Target, the GFA domain-containing protein from *Phanerochaete sordida*: MSSQTDTPTETRQYNGACHCGKFKYTFPHAPFDNGETEVYSCNCSSCTASGLLPLRVPAKDFTFTAGTLDGLTRYTWNTGKYVHHFCPVCGTETVLTYDDNVTVNARTVAGLDLEKLKLKKFDGANLL
Starting design, a nanobody: EVQLVESGGGLVQAGGSLRLSCVASGIDVEDLFLAWYRQPPGNERDWVATIRGDRISYADSVKGRFTVSRDNAKNTLYLQMNSLEPEDTATYYCWDFYLTIWGQGTLVTVSS

Structure prediction before any mutation:
């Protein structure tokens, strides 16, 4: 797809972790903490309780640098296909998966400034 | 790979109707937390409707005119749009919240 004449897609290397540090990961992503990338925030009870801010990454670009996916506590509800993963020690929601798809909780990204995100509200409160 | 593909847009006169489709692949539409959004020319995307399981919610501006339905056998989400107004002119997108996946969009133009 990309060629020598295409404008390169800007990417940065991001690091995320649960609060206690038992799970750490890294992934490349276009800038999302500079006010340009929309990050959706849901007001449903699950997202309100956990603070999930979804940021999709392809699984091939996501790498644990401490811990593994199967070391995280799994939580599912409703249809059971969206799997929420929490650190069993500190309770941080780290990633969400659906089969091979990985969504990172943007709140876990090192150095994240929430005031620099372009947050968009999504009303999920009445769809539980 | 996961994809959402919209279709069914076109030119229609005010008062007319259209049905949009969103075909999912790589995931089951029954399992998804899906929304319809629309982006009028030169404007931000606006929320239209959301479906999760058996629950559906609509924006006030489309309530009573638009209906969401799902066909699990065809892995397709529908948006039935009735009593169309010029203000409904937009590119319509389907979207999954958790996977943050957008379709490519389908253009609806409502002429007076």
């Amino acid at each position: 797809m990309s060629s020598q004449t295409d404008t390169p897609t800007e990417t940065r290397q991001y690091n995320g972790a649960c609060h206690c540090g038992k799970f750490k990961y890294t992934f490349p992503h276009a800038p999302f903490d500079n006010g340009e990338t929309e990050v959706y925030s849901c007001n449903c009870s699950s997202c309100t309780a956990s603070g999930l801010l979804p940021l999709r990454v392809p699984a091939k670009d996501f790498t644990f640098t401490a811990g593994t996916l199967d070391g995280l506590t799994r939580y599912t509800w409703n249809t059971g296909k969206y799997v929420h993963h929490f650190c069993p020690v500190c309770g941080t929601e780290t990633v969400l998966t659906y089969d091979d798809n990985v969504t990172v909780n943007a709140r876990t990204v090192a150095g994240l400034d929430l005031e620099k995100l372009k947050l968009k509200k999504f009303d999920g409160a009445n769809l539980l | 790979e996961v994809q959402l593909v919209e279709s069914g847009g076109g030119l229609v006169q005010a008062g007319g109707s259209l049905r949009l489709s969103c075909v999912a692949s790589g995931i089951d539409v029954e399992d998804l937390f899906l929304a319809w959004y629309r982006q009028p020319p030169g404007n931000e995307r606006d929320w239209v409707a959301t479906i999760r399981g058996d629950r559906i919610s609509y924006a006030d501006s489309v309530k009573g005119r638009f209906t969401v339905s799902r066909d699990n056998a065809k892995n397709t989400l529908y948006l039935q749009m009735n009593s169309l107004e010029p203000e409904d002119t937009a590119t319509y997108y389907c979207w999954d919240f958790y996977l943050t996946i957008w379709g490519q969009g389908t253009l609806v133009t409502v002429s007076s």

The structures and outcomes described here are all computed predictions; none has been measured in an experiment.

The first mutant carries a single edit, L99N, in CDR3 of the binder. In the starting design, which is the best design so far, L99 packs against Y98 of the target. With asparagine there, the mutant is predicted to bind far more weakly, and the starting design stays in place. N99 has no reliably predicted position, so no replacement contact can be named. A likely reason is that a polar amide is a poor substitute for a greasy side chain against the target's tyrosine.

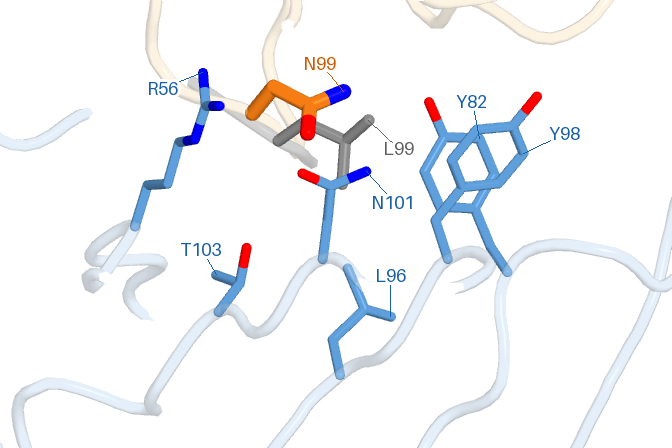
Close-up of L99N near target residues R56, Y82, L96, Y98, N101 and T103, with the old side chain in gray, the new one in orange and the target in blue. In every panel, a dashed line is a polar contact in that particular model; the text goes by what most predictions agree on, which may be fewer bonds.

The next mutant makes the edit I27V in CDR1. I27 also rests on target Y98, from another part of the binder. The modelled interaction gets stronger, and V27 is carried forward. Valine keeps the same contact with target Y98, so the listed contacts do not explain the gain.

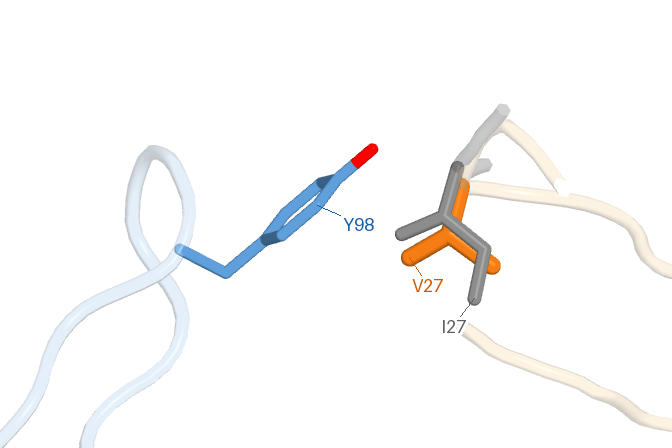
Close-up of I27V beside target residue Y98.

Two edits come together in the next mutant: V27R in CDR1 and I56K in CDR2. V27 packs on target Y98, while I56 sits at the edge of the interface, loosely near target L127. The pair comes out far behind in the prediction and is dropped. Neither new side chain is placed with confidence. Both edits swap an aliphatic residue for a long, positively charged one, which probably suits these greasy neighbors poorly, but the mutant cannot show which edit matters more.

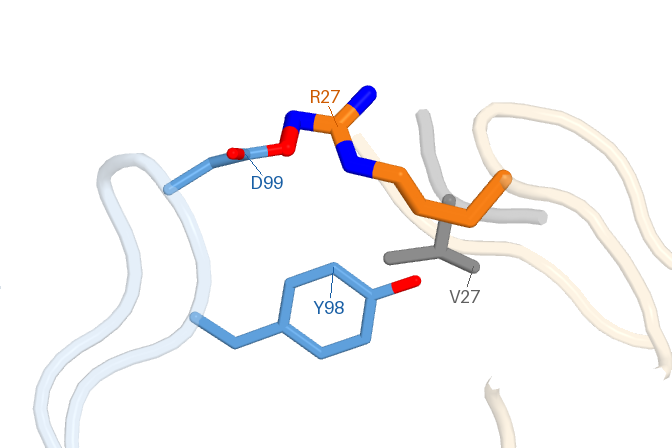
Close-up of V27R near target residues Y98 and D99.

D31W and R55D are tried together next. In the best design so far, D31 hydrogen-bonds to target T79 and Y98 and lies against target K81 and Y98; R55 packs on target L127 and L128. The mutant is predicted to bind more weakly, so both original residues stay. W31 shifts to target N78, T79 and G80, keeping a hydrogen bond to T79, while D55 touches L127 and hydrogen-bonds to the backbone of L128. Losing a negative charge close to the target's K81 may contribute, though the two edits are not separated.

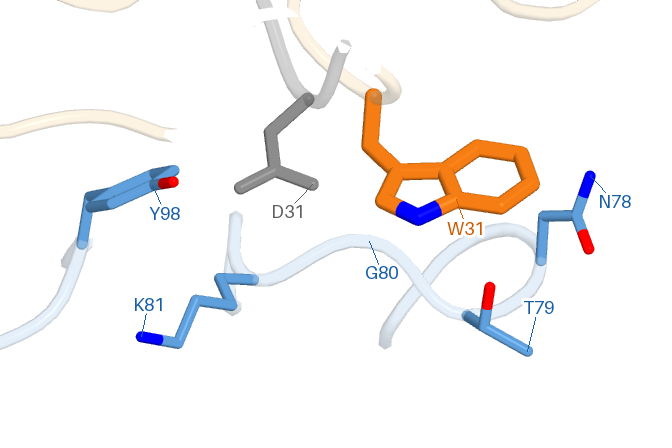
Close-up of D31W near target residues N78, T79, G80, K81 and Y98.

The following mutant combines F97Y and I101L, both in CDR3. F97 packs among target Y40, C42, C47, P54 and F122, and I101 lies on target R56. The predicted strength is essentially unchanged, and the edits are not carried forward. Y97 keeps all of F97's packing and adds hydrogen bonds to the backbone of target Y40 and C42, whereas L101 is only loosely near R56. Keeping an aromatic ring at position 97 probably preserves most of what matters there.

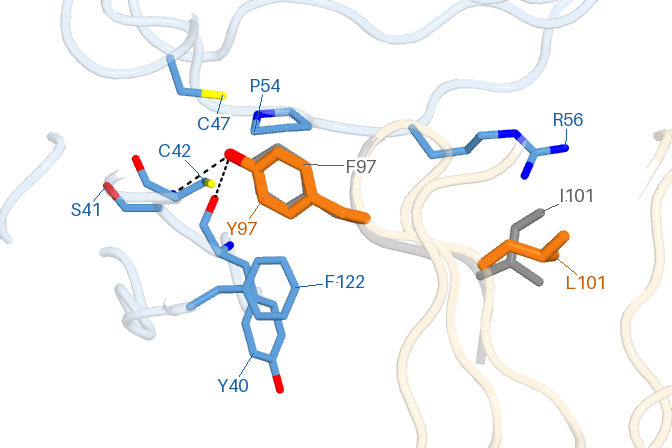
Close-up of F97Y and I101L near target residues Y40, S41, C42, C47, P54, R56 and F122.

In CDR2, the edit R52Y replaces an arginine that packs on target W77. This mutant comes out ahead in the prediction and becomes the best design so far. Y52 still packs on W77 and also reaches target N78, T79 and Y82. The aromatic ring likely suits a patch that contains aromatic target residues better than a charged chain does.

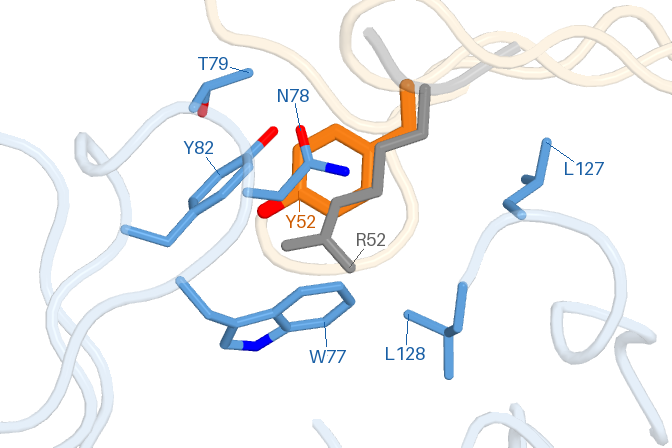
Close-up of R52Y near target residues W77, N78, T79, Y82, L127 and L128.

A triple mutant then makes Y52K, G53D and Y98F. Y52 has the contacts just described, and G53 is loosely near target N78 and T79. Binder Y98 packs on target L52, Y82, H84 and L96, and its backbone hydrogen-bonds to target T103. The modelled interaction gets much weaker, and none of the three edits is kept. K52 retains only loose contacts, D53 stays peripheral, and F98 keeps its predecessor's contacts while adding target C47. Loss of the aromatic ring at position 52 is a plausible contributor, but the mutant does not isolate it.

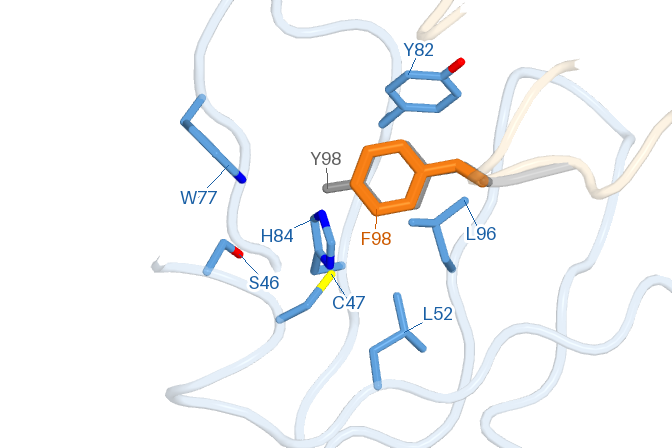
Close-up of Y98F near target residues S46, C47, L52, W77, Y82, H84 and L96.

F97K and I101E are paired next, at the same two positions as the earlier F97Y/I101L mutant. F97 again starts in its pocket of target Y40, C42, C47, P54 and F122, with I101 on target R56. The mutant is predicted to bind far more weakly and is set aside. E101 forms a salt bridge with R56, but K97 packs only on C42 and F122, with a backbone hydrogen bond to R56. A charged lysine is probably a poor match for a largely nonpolar pocket, although the edits are tested only as a pair.

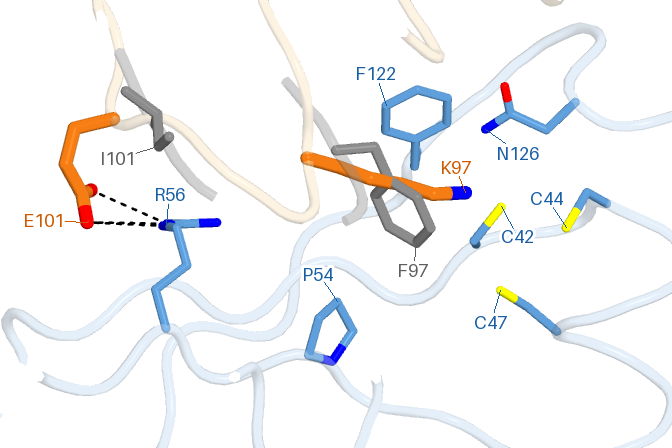
Close-up of F97K and I101E near target residues C42, C44, C47, P54, R56, F122 and N126.

The next mutant joins G53S, Y98F and T100Q. G53 is near target N78 and T79, binder Y98 has the packing and backbone bond described above, and T100 packs on target P54. Together they give a stronger modelled interaction, and all three are carried forward. S53 hydrogen-bonds to N78, F98 keeps its contacts and adds target L128, and Q100 still packs on P54. The new polar contact and the wider greasy contact may both help, but no single edit can take the credit.

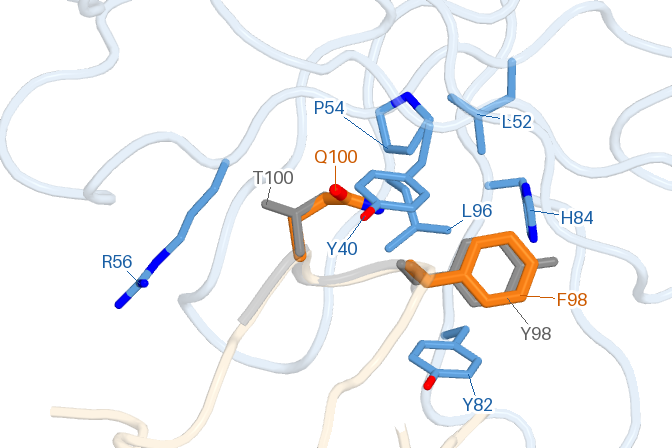
Close-up of Y98F and T100Q near target residues Y40, L52, P54, R56, Y82, H84 and L96.

L32Q, I56V and D96N follow as one mutant. L32 packs on target Y82 and Y98, I56 is loosely near L127, and D96 hydrogen-bonds to Y82. The result is far behind the best design so far, which stands. Q32 touches Y82 but not Y98, V56 remains peripheral, and N96 keeps the hydrogen bond to Y82. Binder D31 also loses its contacts with target K81 and Y98. Putting a polar side chain in place of L32 may be part of the cause, but the three edits are not separated.

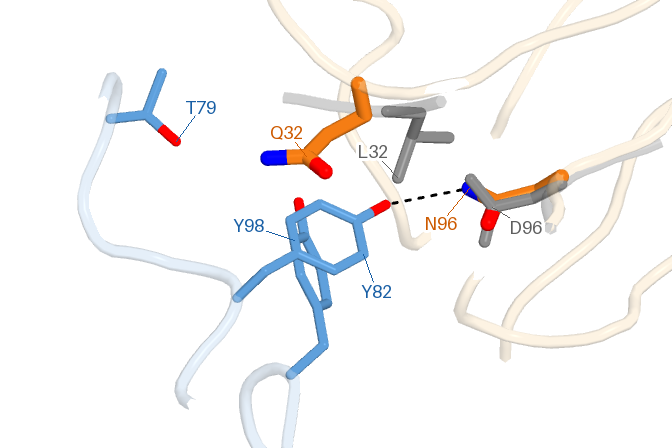
Close-up of L32Q and D96N near target residues T79, Y82 and Y98.

L32W tests position 32 alone, starting from the same leucine on target Y82 and Y98. It too is predicted to bind far more weakly, and L32 remains. W32 packs on Y98 but no longer on Y82. Tryptophan is greasy but much larger than leucine, so the likely difficulty is size.

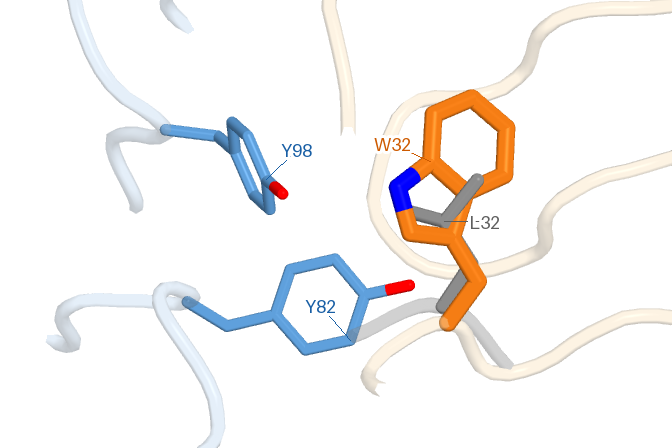
Close-up of L32W near target residues Y82 and Y98.

D96G is also made alone, at the CDR3 aspartate that hydrogen-bonds to target Y82. The modelled interaction weakens greatly, and D96 stays. G96 is not placed with confidence, and glycine has no side chain with which to replace the lost hydrogen bond, which is the probable reason for the drop.

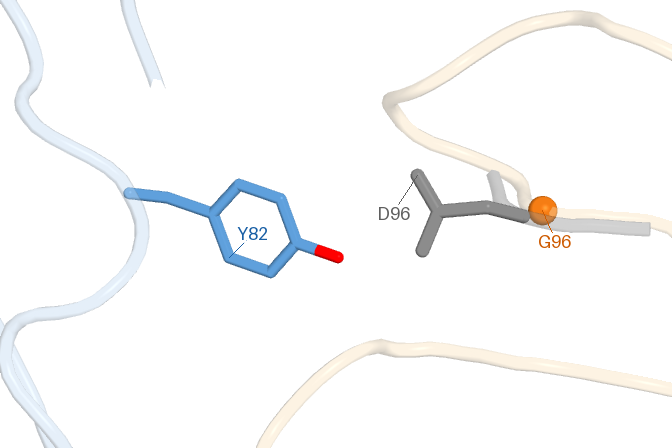
Close-up of D96G near target residue Y82.

Another triple mutant carries F33L, Y52F and F98M. F33 packs on target C42, Y82, F122, L127 and L128, with a backbone hydrogen bond to Y82. Y52 hydrogen-bonds to W77 and packs on N78, Y82, L127 and L128, while F98 lies among L52, Y82, H84, L96 and L128. The mutant falls far behind in the prediction and is not adopted. L33 packs only on F122 and L128, F52 loses the W77 hydrogen bond, and M98 packs only on Y82 and L96. Two aromatic rings and a hydroxyl are gone, with no way here to weigh each loss.

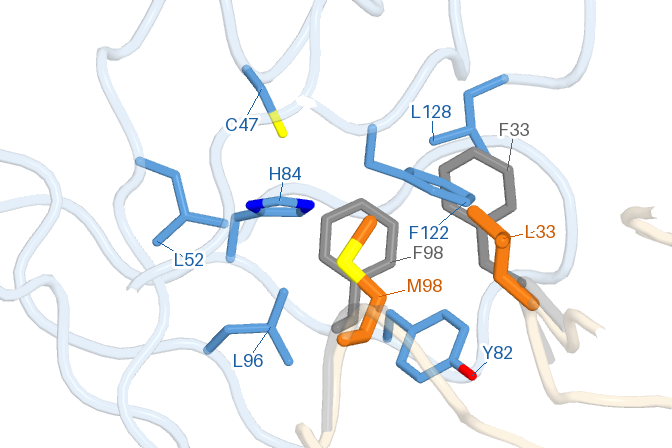
Close-up of F98M and F33L near target residues C47, L52, Y82, H84, L96, F122 and L128.

The next mutant keeps F33 and makes only Y52F and F98M, with the same starting contacts at those two positions. Predicted binding is again far weaker, so the F33L edit is not needed for a large loss. F52 packs on target W77, N78, Y82 and L128 without the hydrogen bond to W77; M98 keeps Y82, H84 and L96 but not L52 or L128. The missing hydroxyl, the missing ring, or both could be responsible.

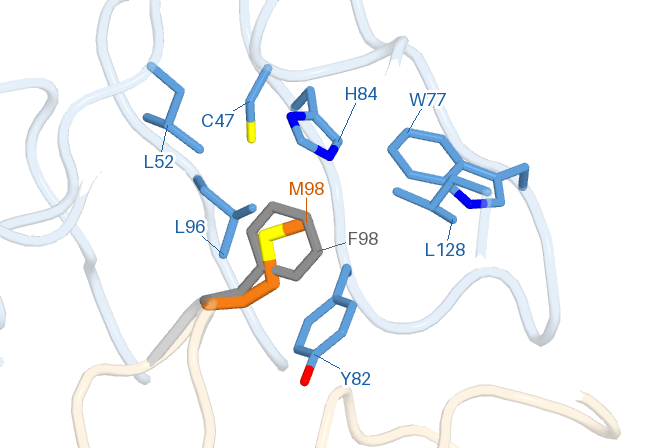
Close-up of F98M near target residues C47, L52, W77, Y82, H84, L96 and L128.

L34I and D54T, in CDR1 and CDR2, change two residues that have no steady contact with the target. This mutant is predicted to bind more tightly and becomes the best design so far. I34 and T54 make no steady target contact either, so the contacts leave the gain unexplained, and the two edits cannot be told apart.

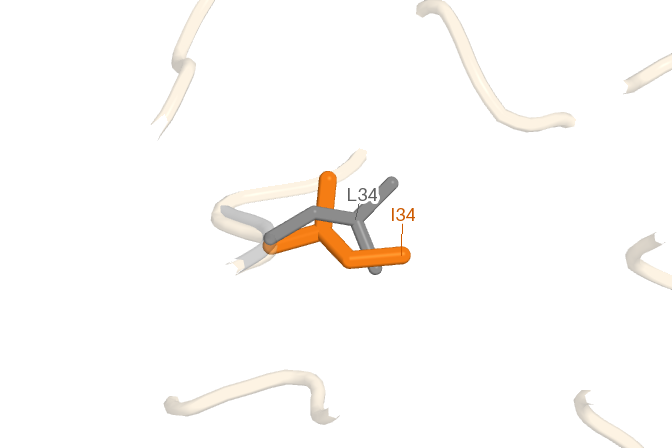
Close-up of L34I, with no target residue close enough to be drawn.

S53D revisits CDR2, where S53 hydrogen-bonds to target N78. The mutant comes out behind in the prediction, and serine is retained. D53 is only loosely near N78, and the hydrogen bond between binder D31 and target T79 disappears as well. The larger, charged side chain seems less suited to this spot than serine.

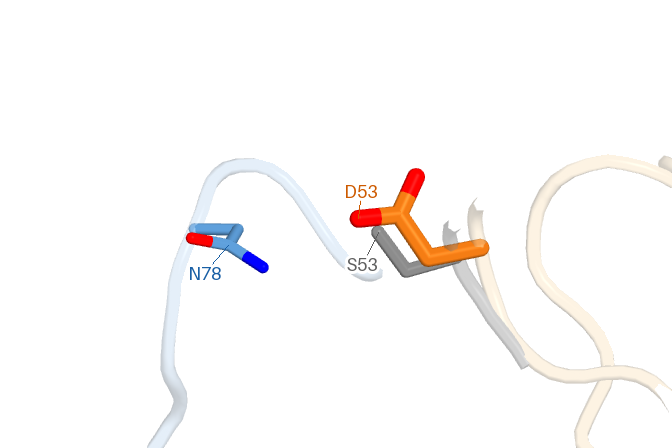
Close-up of S53D near target residue N78.

E30D shortens an acidic side chain in CDR1 that lies loosely near target N78 and T79. Predicted binding becomes weaker, and E30 stays. D30 has no steady contact with the target, and S53 loses its hydrogen bond to N78. The charge is the same, so the shorter reach is the likelier issue.

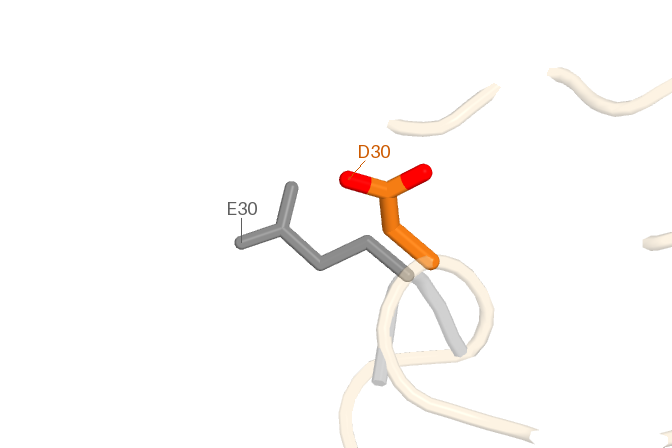
Close-up of E30D, with no target residue close enough to be drawn.

F98Y restores the starting residue at a position where F98 packs on target L52, Y82, H84, L96 and L128. The prediction barely distinguishes the two, and F98 is kept. Y98 loses L128 but holds the other packing contacts and the backbone hydrogen bond to T103. The aromatic ring, which both residues share, probably matters more than the hydroxyl.

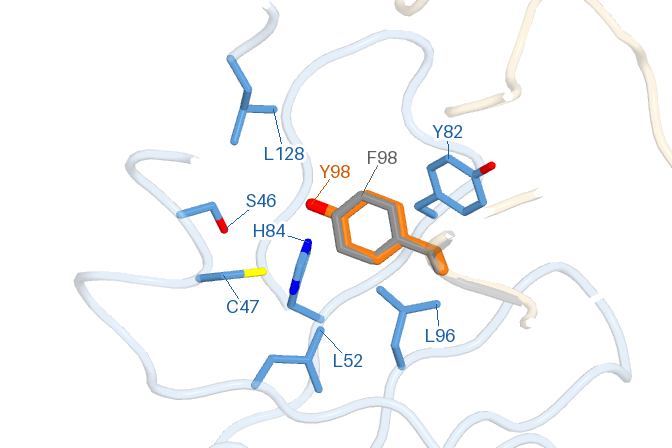
Close-up of F98Y near target residues S46, C47, L52, Y82, H84, L96 and L128.

F97S, made alone, places a small polar residue where F97 fills the pocket of target Y40, C42, C47, P54 and F122. The modelled interaction gets far weaker, and F97 remains. S97 packs only on F122, and a new hydrogen bond from Q100 to the backbone of Y40 does not make up the difference. Serine is probably too small and too polar to replace the ring.

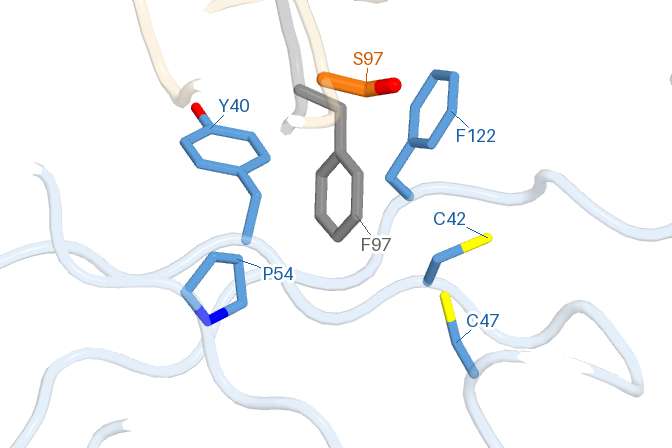
Close-up of F97S near target residues Y40, C42, C47, P54 and F122.

The overall best is therefore the L34I/D54T mutant, which also carries I27V, R52Y, G53S, Y98F and T100Q. It is predicted to bind far more tightly than the starting design.

Final design: EVQLVESGGGLVQAGGSLRLSCVASGVDVEDLFIAWYRQPPGNERDWVATIYSTRISYADSVKGRFTVSRDNAKNTLYLQMNSLEPEDTATYYCWDFFLQIWGQGTLVTVSS

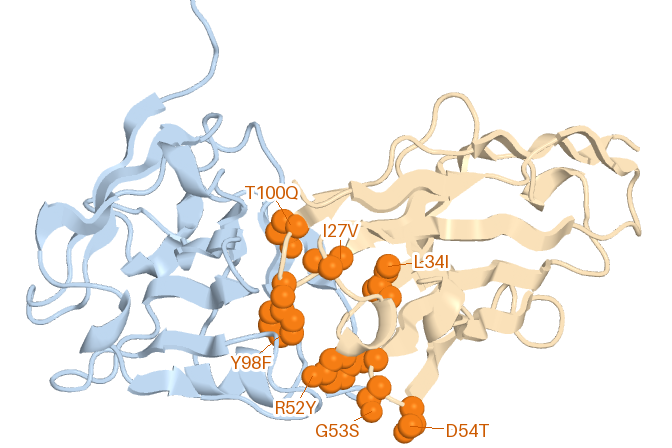
The whole final complex, with the target in pale blue, the binder in pale orange and the side chains that differ from the start shown as orange spheres.

For this target, the predictions favor a binder built around aromatic side chains in CDR3. Position 97 wants a ring in the pocket formed by target Y40, C42, C47, P54 and F122: phenylalanine and tyrosine look alike there, serine is much worse, and lysine fares badly in a pair. Position 98 also accepts either ring against target L52, Y82, H84 and L96, while methionine appears only in mutants that fall far behind. Between these and the rest of the loop, D96 should keep its acidic side chain facing target Y82, and L99 should stay greasy against target Y98.

In CDR1, leucine is favored at position 32, where tryptophan does much worse. Valine is preferred to isoleucine at position 27, and E30 to the shorter aspartate. In CDR2, tyrosine at position 52 improves on arginine by reaching target W77 and its neighbors; lysine and phenylalanine there occur only in losing combinations. Serine at position 53 is preferred to aspartate. D31, F33 and R55 are best left alone, though their replacements were tested only alongside other edits. The benefit of I34 and T54 is shared and unexplained.

What to avoid, then, is charge or small polar groups in the CDR3 pocket, polar substitution at L99, and excess bulk at L32. A new salt bridge or hydrogen bond at the rim, as with E101 or Q100, is not expected to compensate for losing the central ring at position 97.